A phenylalanine on the face of a helix is the landmark of this site on an N-acetyltransferase from Bacteroidota. Beside it runs a loop with accessible backbone groups, and beyond that lie strands bearing polar and nonpolar side chains. The binder is a 64-residue minibinder. All structures and outcomes here come from computation, and none from measurement.

Target sequence: MDTFPKLYTPRLILRKMDIDDVPSLVKYANNPKISDNIVNIPYPYREPDAAFRMSFIVQGFKNKNRYVFSIESKERKELIGEISLHFLDRHNNHLQLAYWIGEPFWGQGLVTEAAQAVIKFGFEQLGADLIYADCSRENIGSQKVLLKNGMQQQPVKGDLIMFRITKEEFHG

Starting binder sequence: MKPDLTKAQVEAILSSLRRAKERGKKGRFYDPFGEDFEIRTPEDLDEAIAYFEDYLKKLEEEER

Predicted structure:
């Protein structure tokens, strides 16, 4: 795949990050309610952090290790969050799903909508055998997104809850 | 594959990890050019920071 994939949903465009996204990225990621749940999003979040994020995304796609989509709202015509798939181990075709969305957009089903498209992409285009995600026990909104996408909660280990869905479960 | 992290990139990673430590974060850290790792305890962050501090030291030695 030589071109970064673009995915469409009723309300969203999932696409490669562009330099023009930096103001929106800084605005929405600079929120401890978001950054405290994601190790790679520092707080305070500033323009140098966004510049590094762009290089991370470019390198991850070049190496075929990561697909980090900007979530663009069709209504607002701006980045409102990110959703990503990561190959953590190429030997087993398991992908980790991660996401965040700006606080003004919570509770509207937008991440559930984005995750549905990205999970389908992971299984159908990337050849995943399993997609999993984890989130904190306190992050009920994220847990609901994963459950609504048909992922099954696994036994709890520490402060994080793991969810997973197999290729067979997705197709079945 | 050989990841060629620049000094600036390693410094950005360290800055991010140190801010994560200040805030007591837990979760998965996505290493841009290596293996991702799980942060379950403050000691996991200390270990990650030490790894990238050593990386930075090696880059500085190569510049000499």
């Amino acid at each position: 795949m030589d071109t970064f994939p673009k995915l469409y949903t009723p309300r969203l465009i999932l696409r490669k990050m562009d330099i023009d996204d930096v103001p929106s990225l800084v605005k929405y990621a600079n929120n401890p309610k978001i950054s405290d749940n994601i190790v790679n999003i520092p707080y305070p979040y500033r323009e140098p952090d966004a510049a590094f994020r762009m290089s991370f995304i470019v390198q991850g796609f070049k190496n075929k290790n990561r697909y980090v989509f900007s979530i663009e709202s069709k209504e607002r015509k701006e980045l409102i969050g990110e959703i990503s798939l990561h190959f953590l181990d190429r030997h087993n075709n398991h992908l980790q799903l991660a996401y965040w969305i700006g606080e003004p957009f919570w509770g509207q089903g937008l991440v559930t909508e984005a995750a549905q498209a990205v999970i389908k992409f992971g299984f159908e285009q990337l050849g995943a055998d399993l997609i999993y995600a984890d989130c904190s026990r306190e992050n009920i909104g994220s847990q609901k997104v994963l459950l609504k996408n048909g992922m099954q909660q696994q036994p709890v280990k520490g402060d994080l809850i793991m969810f997973r869905i197999t290729k067979e479960e997705f197709h079945g | 594959m050989k990841p060629d992290l620049t000094k600036a990139q390693v410094e950005a990673i360290l800055s991010s990890l140190r801010r994560a430590k200040e805030r007591g974060k837990k979760g998965r850290f996505y290493d841009p050019f290596g293996e991702d790792f799980e942060i379950r305890t403050p000691e996991d962050l200390d270990e990650a920071i030490a790894y990238f501090e050593d990386y930075l030291k090696k880059l500085e030695e190569e510049e000499r």

At the start, the binder's first helix lies across that phenylalanine, target F52, while binder residues 25–36 follow the target loop around V39 and N40 and reach the strands. Each step is compared with the baseline, the best design up to that point.

Predicted effect of D31S in the binder — stronger binding to the target. This loop residue hydrogen-bonds to target R66 through its backbone both before and after the edit, and nearby binder F33 loses its contact with target Q59. A small, neutral side chain may suit the loop better, but the contacts do not explain the gain. D31S enters the baseline.

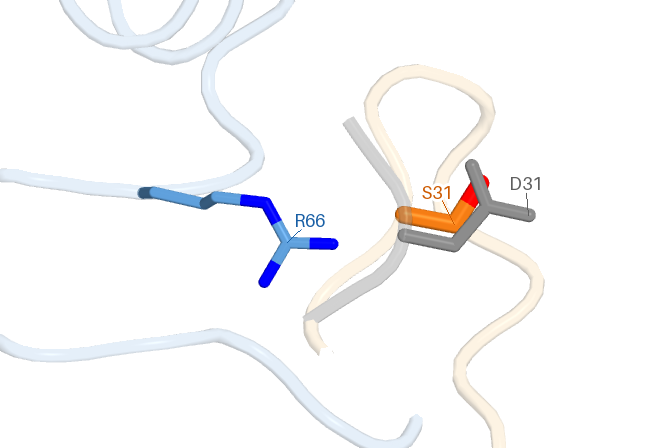
Binder edit D31S beside target R66, with the old side chain gray, the new one orange and the target blue. Throughout, dashed lines are the polar contacts of just the one model drawn; the text follows the consensus of the predictions, so the two can differ.

The expectation for K25R+Y30S is much weaker binding. In the baseline, binder loop residue K25 hydrogen-bonds to the backbone of target S35, I38 and I41. Binder Y30, also in a loop, sits among target N40, F56, R66 and H86 and hydrogen-bonds to Q96. The variant cannot be placed reliably on the target, and this step does not separate the larger cation from the missing ring as causes. Neither edit is kept.

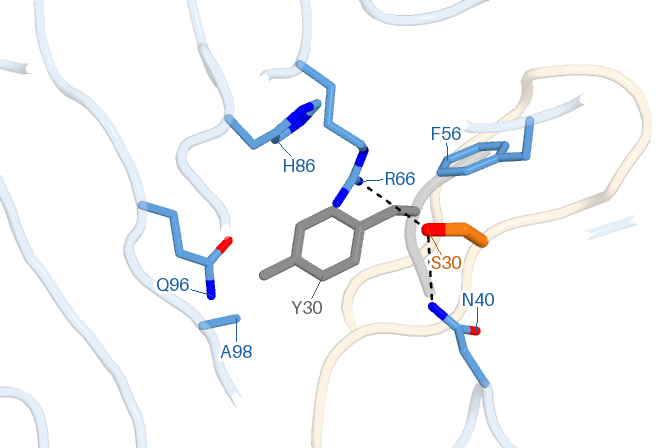
Binder edit Y30S among target N40, F56, R66, H86, Q96 and A98.

In silico, K25I+Y30I should sharply lower affinity for the target. Again no dependable binding mode emerges. Isoleucine has neither the ammonium group of lysine nor the ring and hydroxyl of tyrosine, so hydrophobic bulk appears to be a poor substitute at one or both positions. The baseline stands.

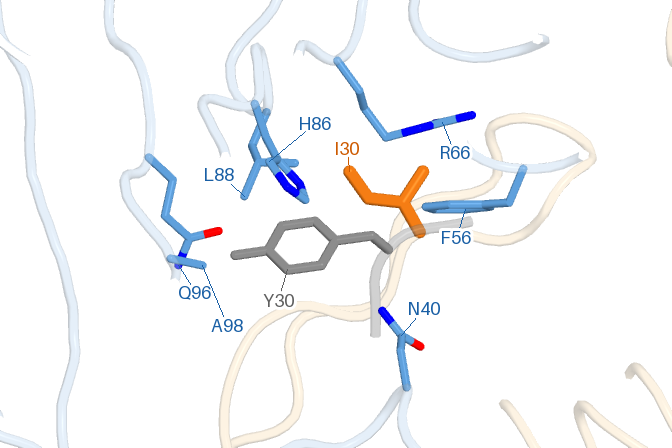
Binder edit Y30I with target N40, F56, R66, H86, L88, Q96 and A98.

Bearing A8W, the binder is predicted to bind the target more strongly. Alanine at this position in the first helix makes no consistent contact, whereas tryptophan rests against target A51, F52 and S55. The broad indole probably covers helix surface that a methyl group cannot reach. A8W is carried forward alongside D31S.

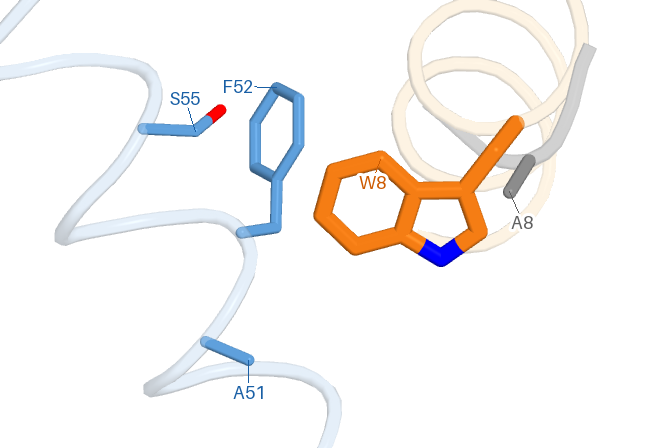
Binder edit A8W against target A51, F52 and S55.

In this binder, F29I greatly reduces predicted binding. Phenylalanine in the binder's first strand lies against target V39 and N40, while isoleucine retains only V39. Since both are hydrophobic, the loss suggests that the reach and flat shape of the ring matter along this target loop. F29 stays.

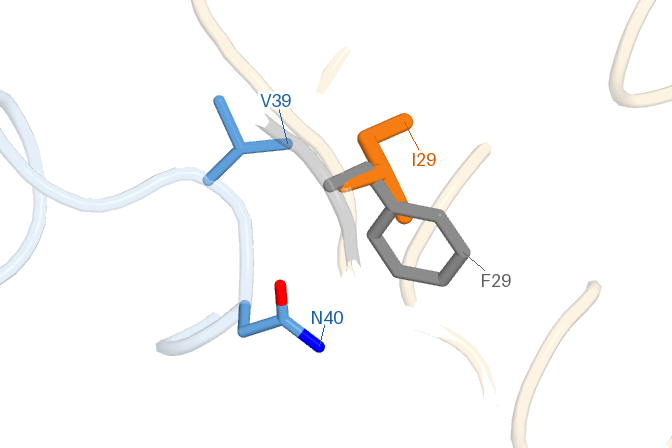
Binder edit F29I beside target V39 and N40.

The computed verdict on W8A+D36V is heavily reduced binding. Returning binder position 8 to alanine removes the contacts with target A51, F52 and S55. Binder loop residue 36 trades a salt bridge to target R66 for nonpolar contact with target L88, and binder Y30 loses its packing against target R66 and A98. The earlier A8W step implicates the missing tryptophan, but the cost of the broken salt bridge is not isolated. Both edits are dropped.

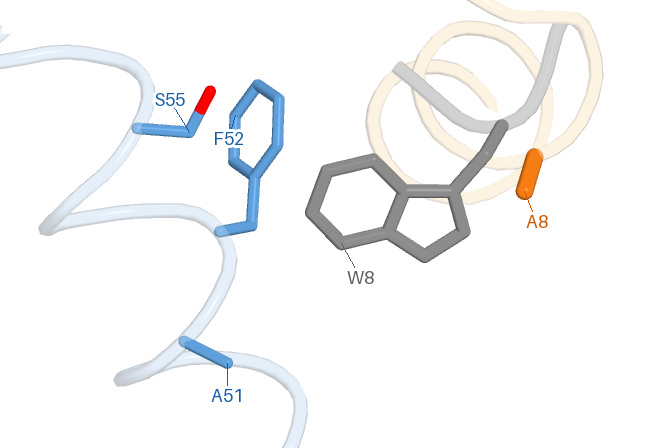
Binder edit W8A with target A51, F52 and S55.

Modelled effect of R28G in the binder — far weaker binding. Arginine in the first strand lies against target Q96 and hydrogen-bonds to it, whereas glycine only grazes target V39. Binder Y30 also loses contact with target R66, H86 and A98, although binder F33 regains target Q59. Beyond removing a polar contact, glycine may loosen the strand that positions the tyrosine. R28 is retained.

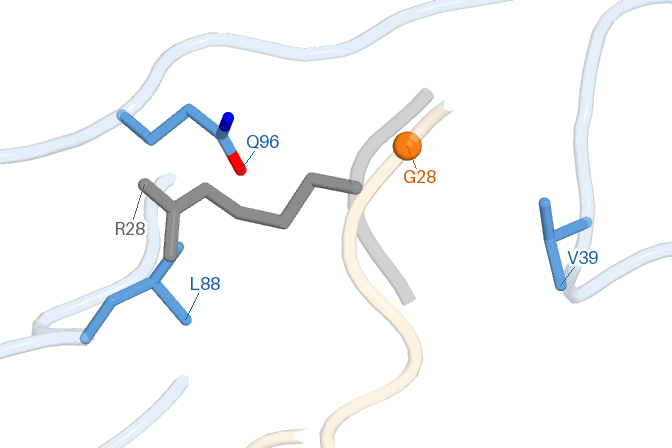
Binder edit R28G near target V39, L88 and Q96.

The prediction is that K25R alone weakens binding severely. The baseline lysine lies against target D36 and V39 and bonds to the backbone of target S35, I38 and I41; with arginine, the model finds no trustworthy placement for the binder. Because charge is conserved, the likely requirement is geometric: a compact ammonium group fits among converging carbonyls better than a wide, flat guanidinium. This edit could by itself account for the K25R+Y30S result, and it is discarded.

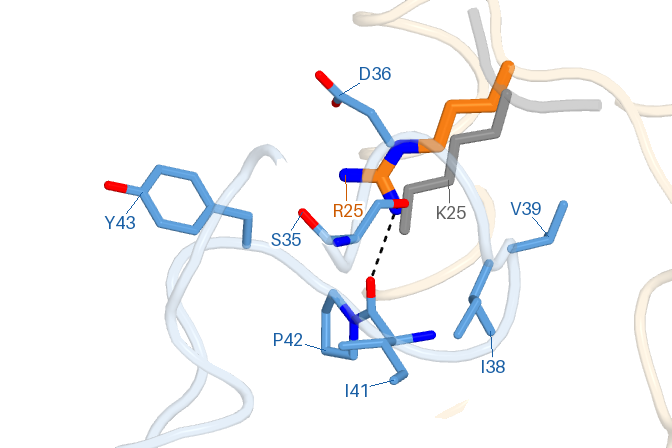
Binder edit K25R with target S35, D36, I38, V39, I41, P42 and Y43.

In silico, R28M+F29V should lower affinity substantially. Methionine cannot reproduce the hydrogen bond from binder R28 to target Q96, and valine lacks the ring with which binder F29 covers target V39 and N40. The resulting complex is too uncertain for new contacts to be read. The result agrees with the earlier single edits in this strand, though the share of each is unknown, and the baseline is unchanged.

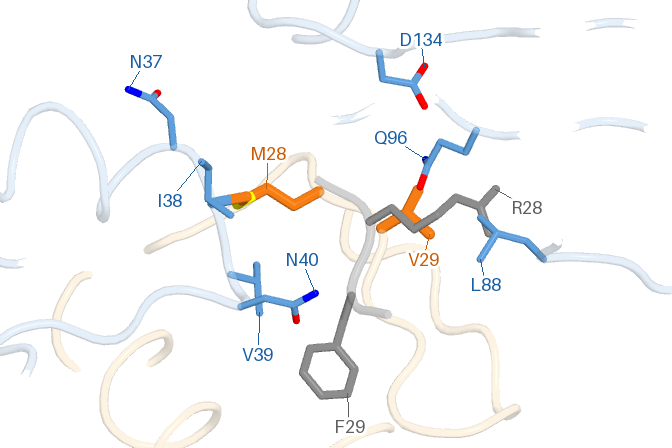
Binder edits R28M+F29V with target N37, I38, V39, N40, L88, Q96 and D134.

Bearing I39V, the binder is expected to bind less strongly. Isoleucine in the binder's second strand only brushes target V39, and the smaller valine actually makes fuller contact with it. Binder P32 also gains contact with target F52, while binder E38 comes close to the like-charged target D134. Repulsion or altered packing within the binder could contribute, but the contacts give no clear explanation. The edit is not adopted.

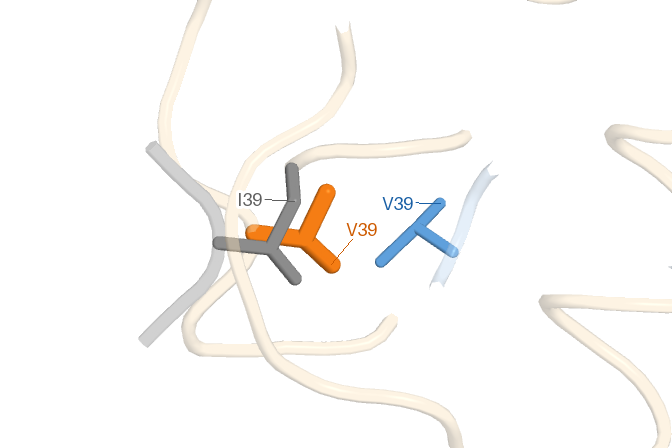
Binder edit I39V beside target V39.

In this binder, Q9E leaves predicted binding about the same. Glutamine and glutamate at this position in the first helix both lie against target F52 and hydrogen-bond to target S55, so their shared shape seems to matter more than their charge. Binder E38 again approaches target D134, which argues against that repulsion as the sole cause of the I39V result. The baseline keeps Q9.

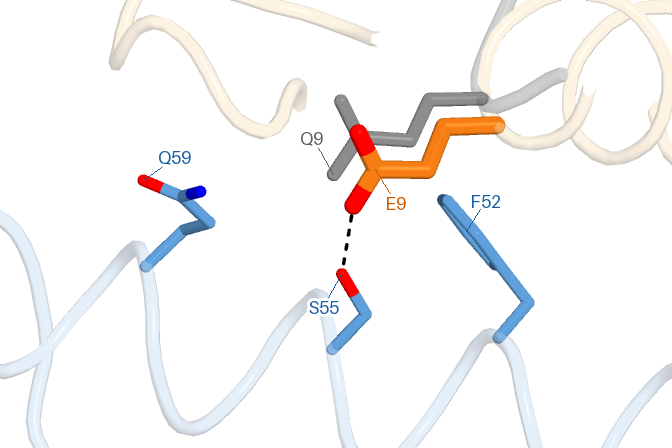
Binder edit Q9E with target F52, S55 and Q59.

The modelled verdict on G27K+S31R is greatly reduced binding. Binder position 27, in the first strand, goes from a glancing contact with target V39 to a hydrogen bond with the backbone of target S35. Binder position 31 gives up its backbone bond to target R66, instead touching target L88 and bonding to Q96. The binder shifts, and its R28 gains a salt bridge to target D159 and contact with L160. Meanwhile binder K25 loses target V39 and its bonds to the backbone of I38 and I41. The new contacts apparently do not repay that displacement, whichever edit causes it, and neither is kept.

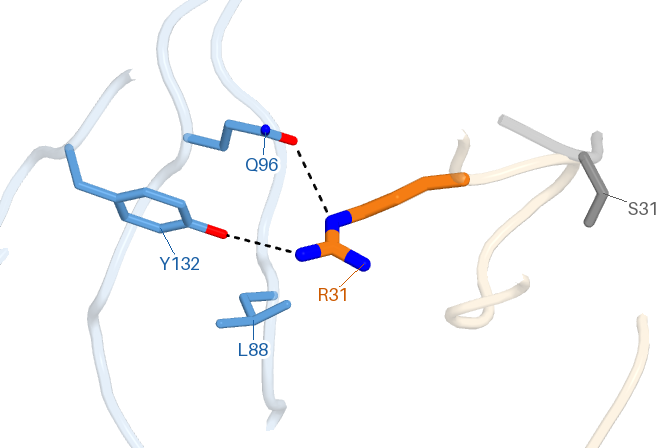
Binder edit S31R near target L88, Q96 and Y132, with the old binder superposed on the new pose.

Computed effect of K26V in the binder — much weaker binding. The loop lysine forms a salt bridge with target D159, whereas valine merely skims target V39, and binder Y30 loses contact with target A98. A short, uncharged side chain offers the aspartate no partner, which probably explains the loss. K26 remains.

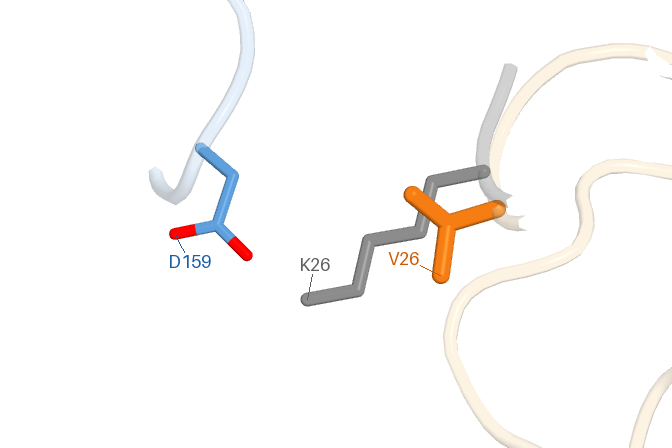
Binder edit K26V beside target D159.

The expectation is that P32Q weakens binding drastically. The loop proline rests on target F56, and the glutamine variant has no reliably modelled position on the target. Proline may both present a nonpolar ring to the phenylalanine and hold the loop after binder Y30 in shape, roles that a flexible amide would fill poorly. The edit is set aside.

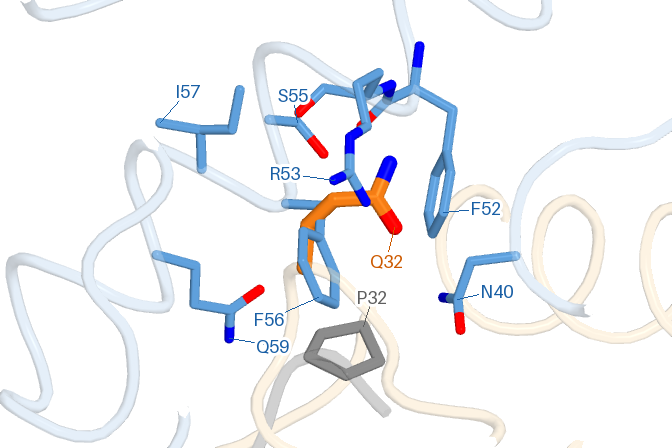
Binder edit P32Q near target N40, F52, S55, F56 and Q59, with the variant superposed on the earlier design's pose.

In silico, A12Q+S16I should raise affinity for the target. Both positions lie in the binder's first helix. Residue 12 touches target F52 as either alanine or glutamine. Serine 16 touches only target P42, while isoleucine extends to target N40 and F52 as well. Nonpolar filling between the target's loop and helix is a plausible cause, although neither edit is tested alone. Both join the baseline.

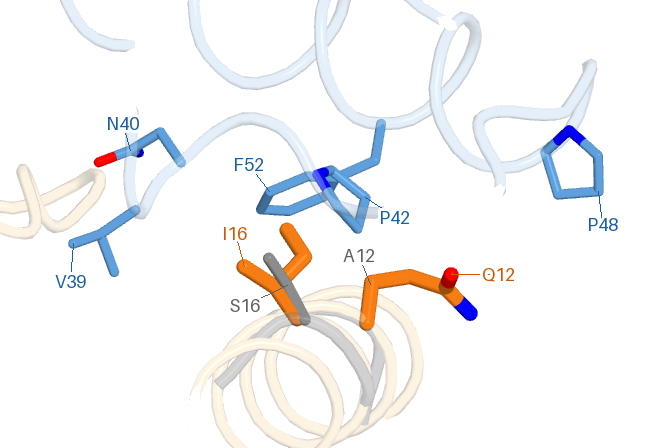
Binder edits A12Q+S16I with target V39, N40, P42, P48 and F52.

Bearing R23K+K25R, the binder is predicted to bind far less strongly. Binder R23, in the first helix, forms a salt bridge with target D36 and lies against target Y43, while lysine there holds no lasting contact. Arginine at binder position 25 pairs with target D36, adds contacts with target S35 and keeps the bonds to the backbone of S35 and I41, but it loses target I38 and V39. Binder Y30 gains a hydrogen bond to target Q96. The outcome matches that of K25R alone, leaving the contribution of R23K unresolved, and neither edit is kept.

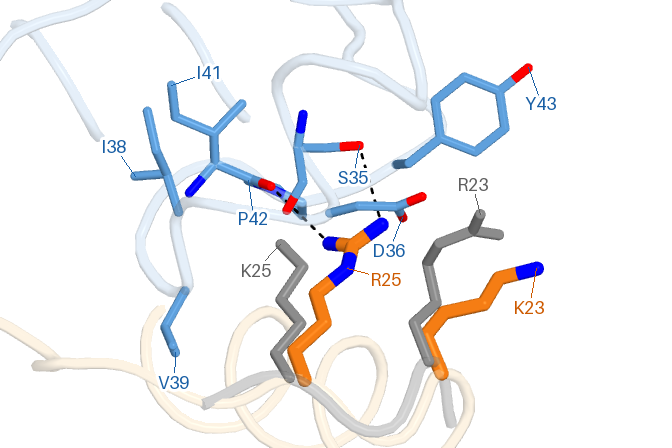
Binder edits R23K+K25R with target S35, D36, I38, V39, I41, P42 and Y43.

The best design overall carries A8W+A12Q+S16I+D31S. Its interface is modelled with confidence, and its predicted binding is far better than that of the starting binder.

Final binder sequence: MKPDLTKWQVEQILSILRRAKERGKKGRFYSPFGEDFEIRTPEDLDEAIAYFEDYLKKLEEEER

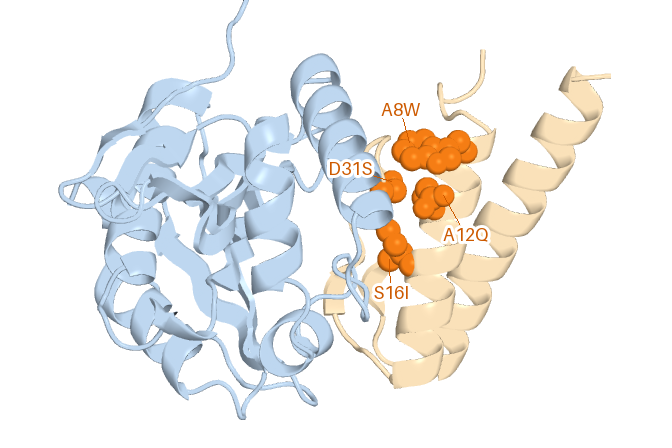
The whole final complex, with the target pale blue, the binder pale orange and the side chains that differ from the start shown as orange spheres.

For this target, the predictions favor a binder helix that covers target F52 broadly, with a large aromatic at position 8 and the pairing of glutamine at 12 with isoleucine at 16. Position 9 accepts either glutamine or glutamate. The segment after the helix appears more exacting. There the predictions favor lysine at binder position 25 for the backbone of target S35, I38 and I41, lysine at 26 for target D159, arginine at 28 facing the target strands, phenylalanine at 29 over target V39 and N40, serine at 31, and proline at 32 against target F56. Isoleucine is preferred to valine at binder position 39. Binder Y30 and the salt bridges of binder R23 and D36 also seem worth preserving, although these residues are edited only in combinations. The changes to avoid are those that treat arginine as equivalent to lysine at position 25, trim the contacting side chains at 26, 28 and 29, or win new contacts at the cost of pulling binder K25 from the target backbone.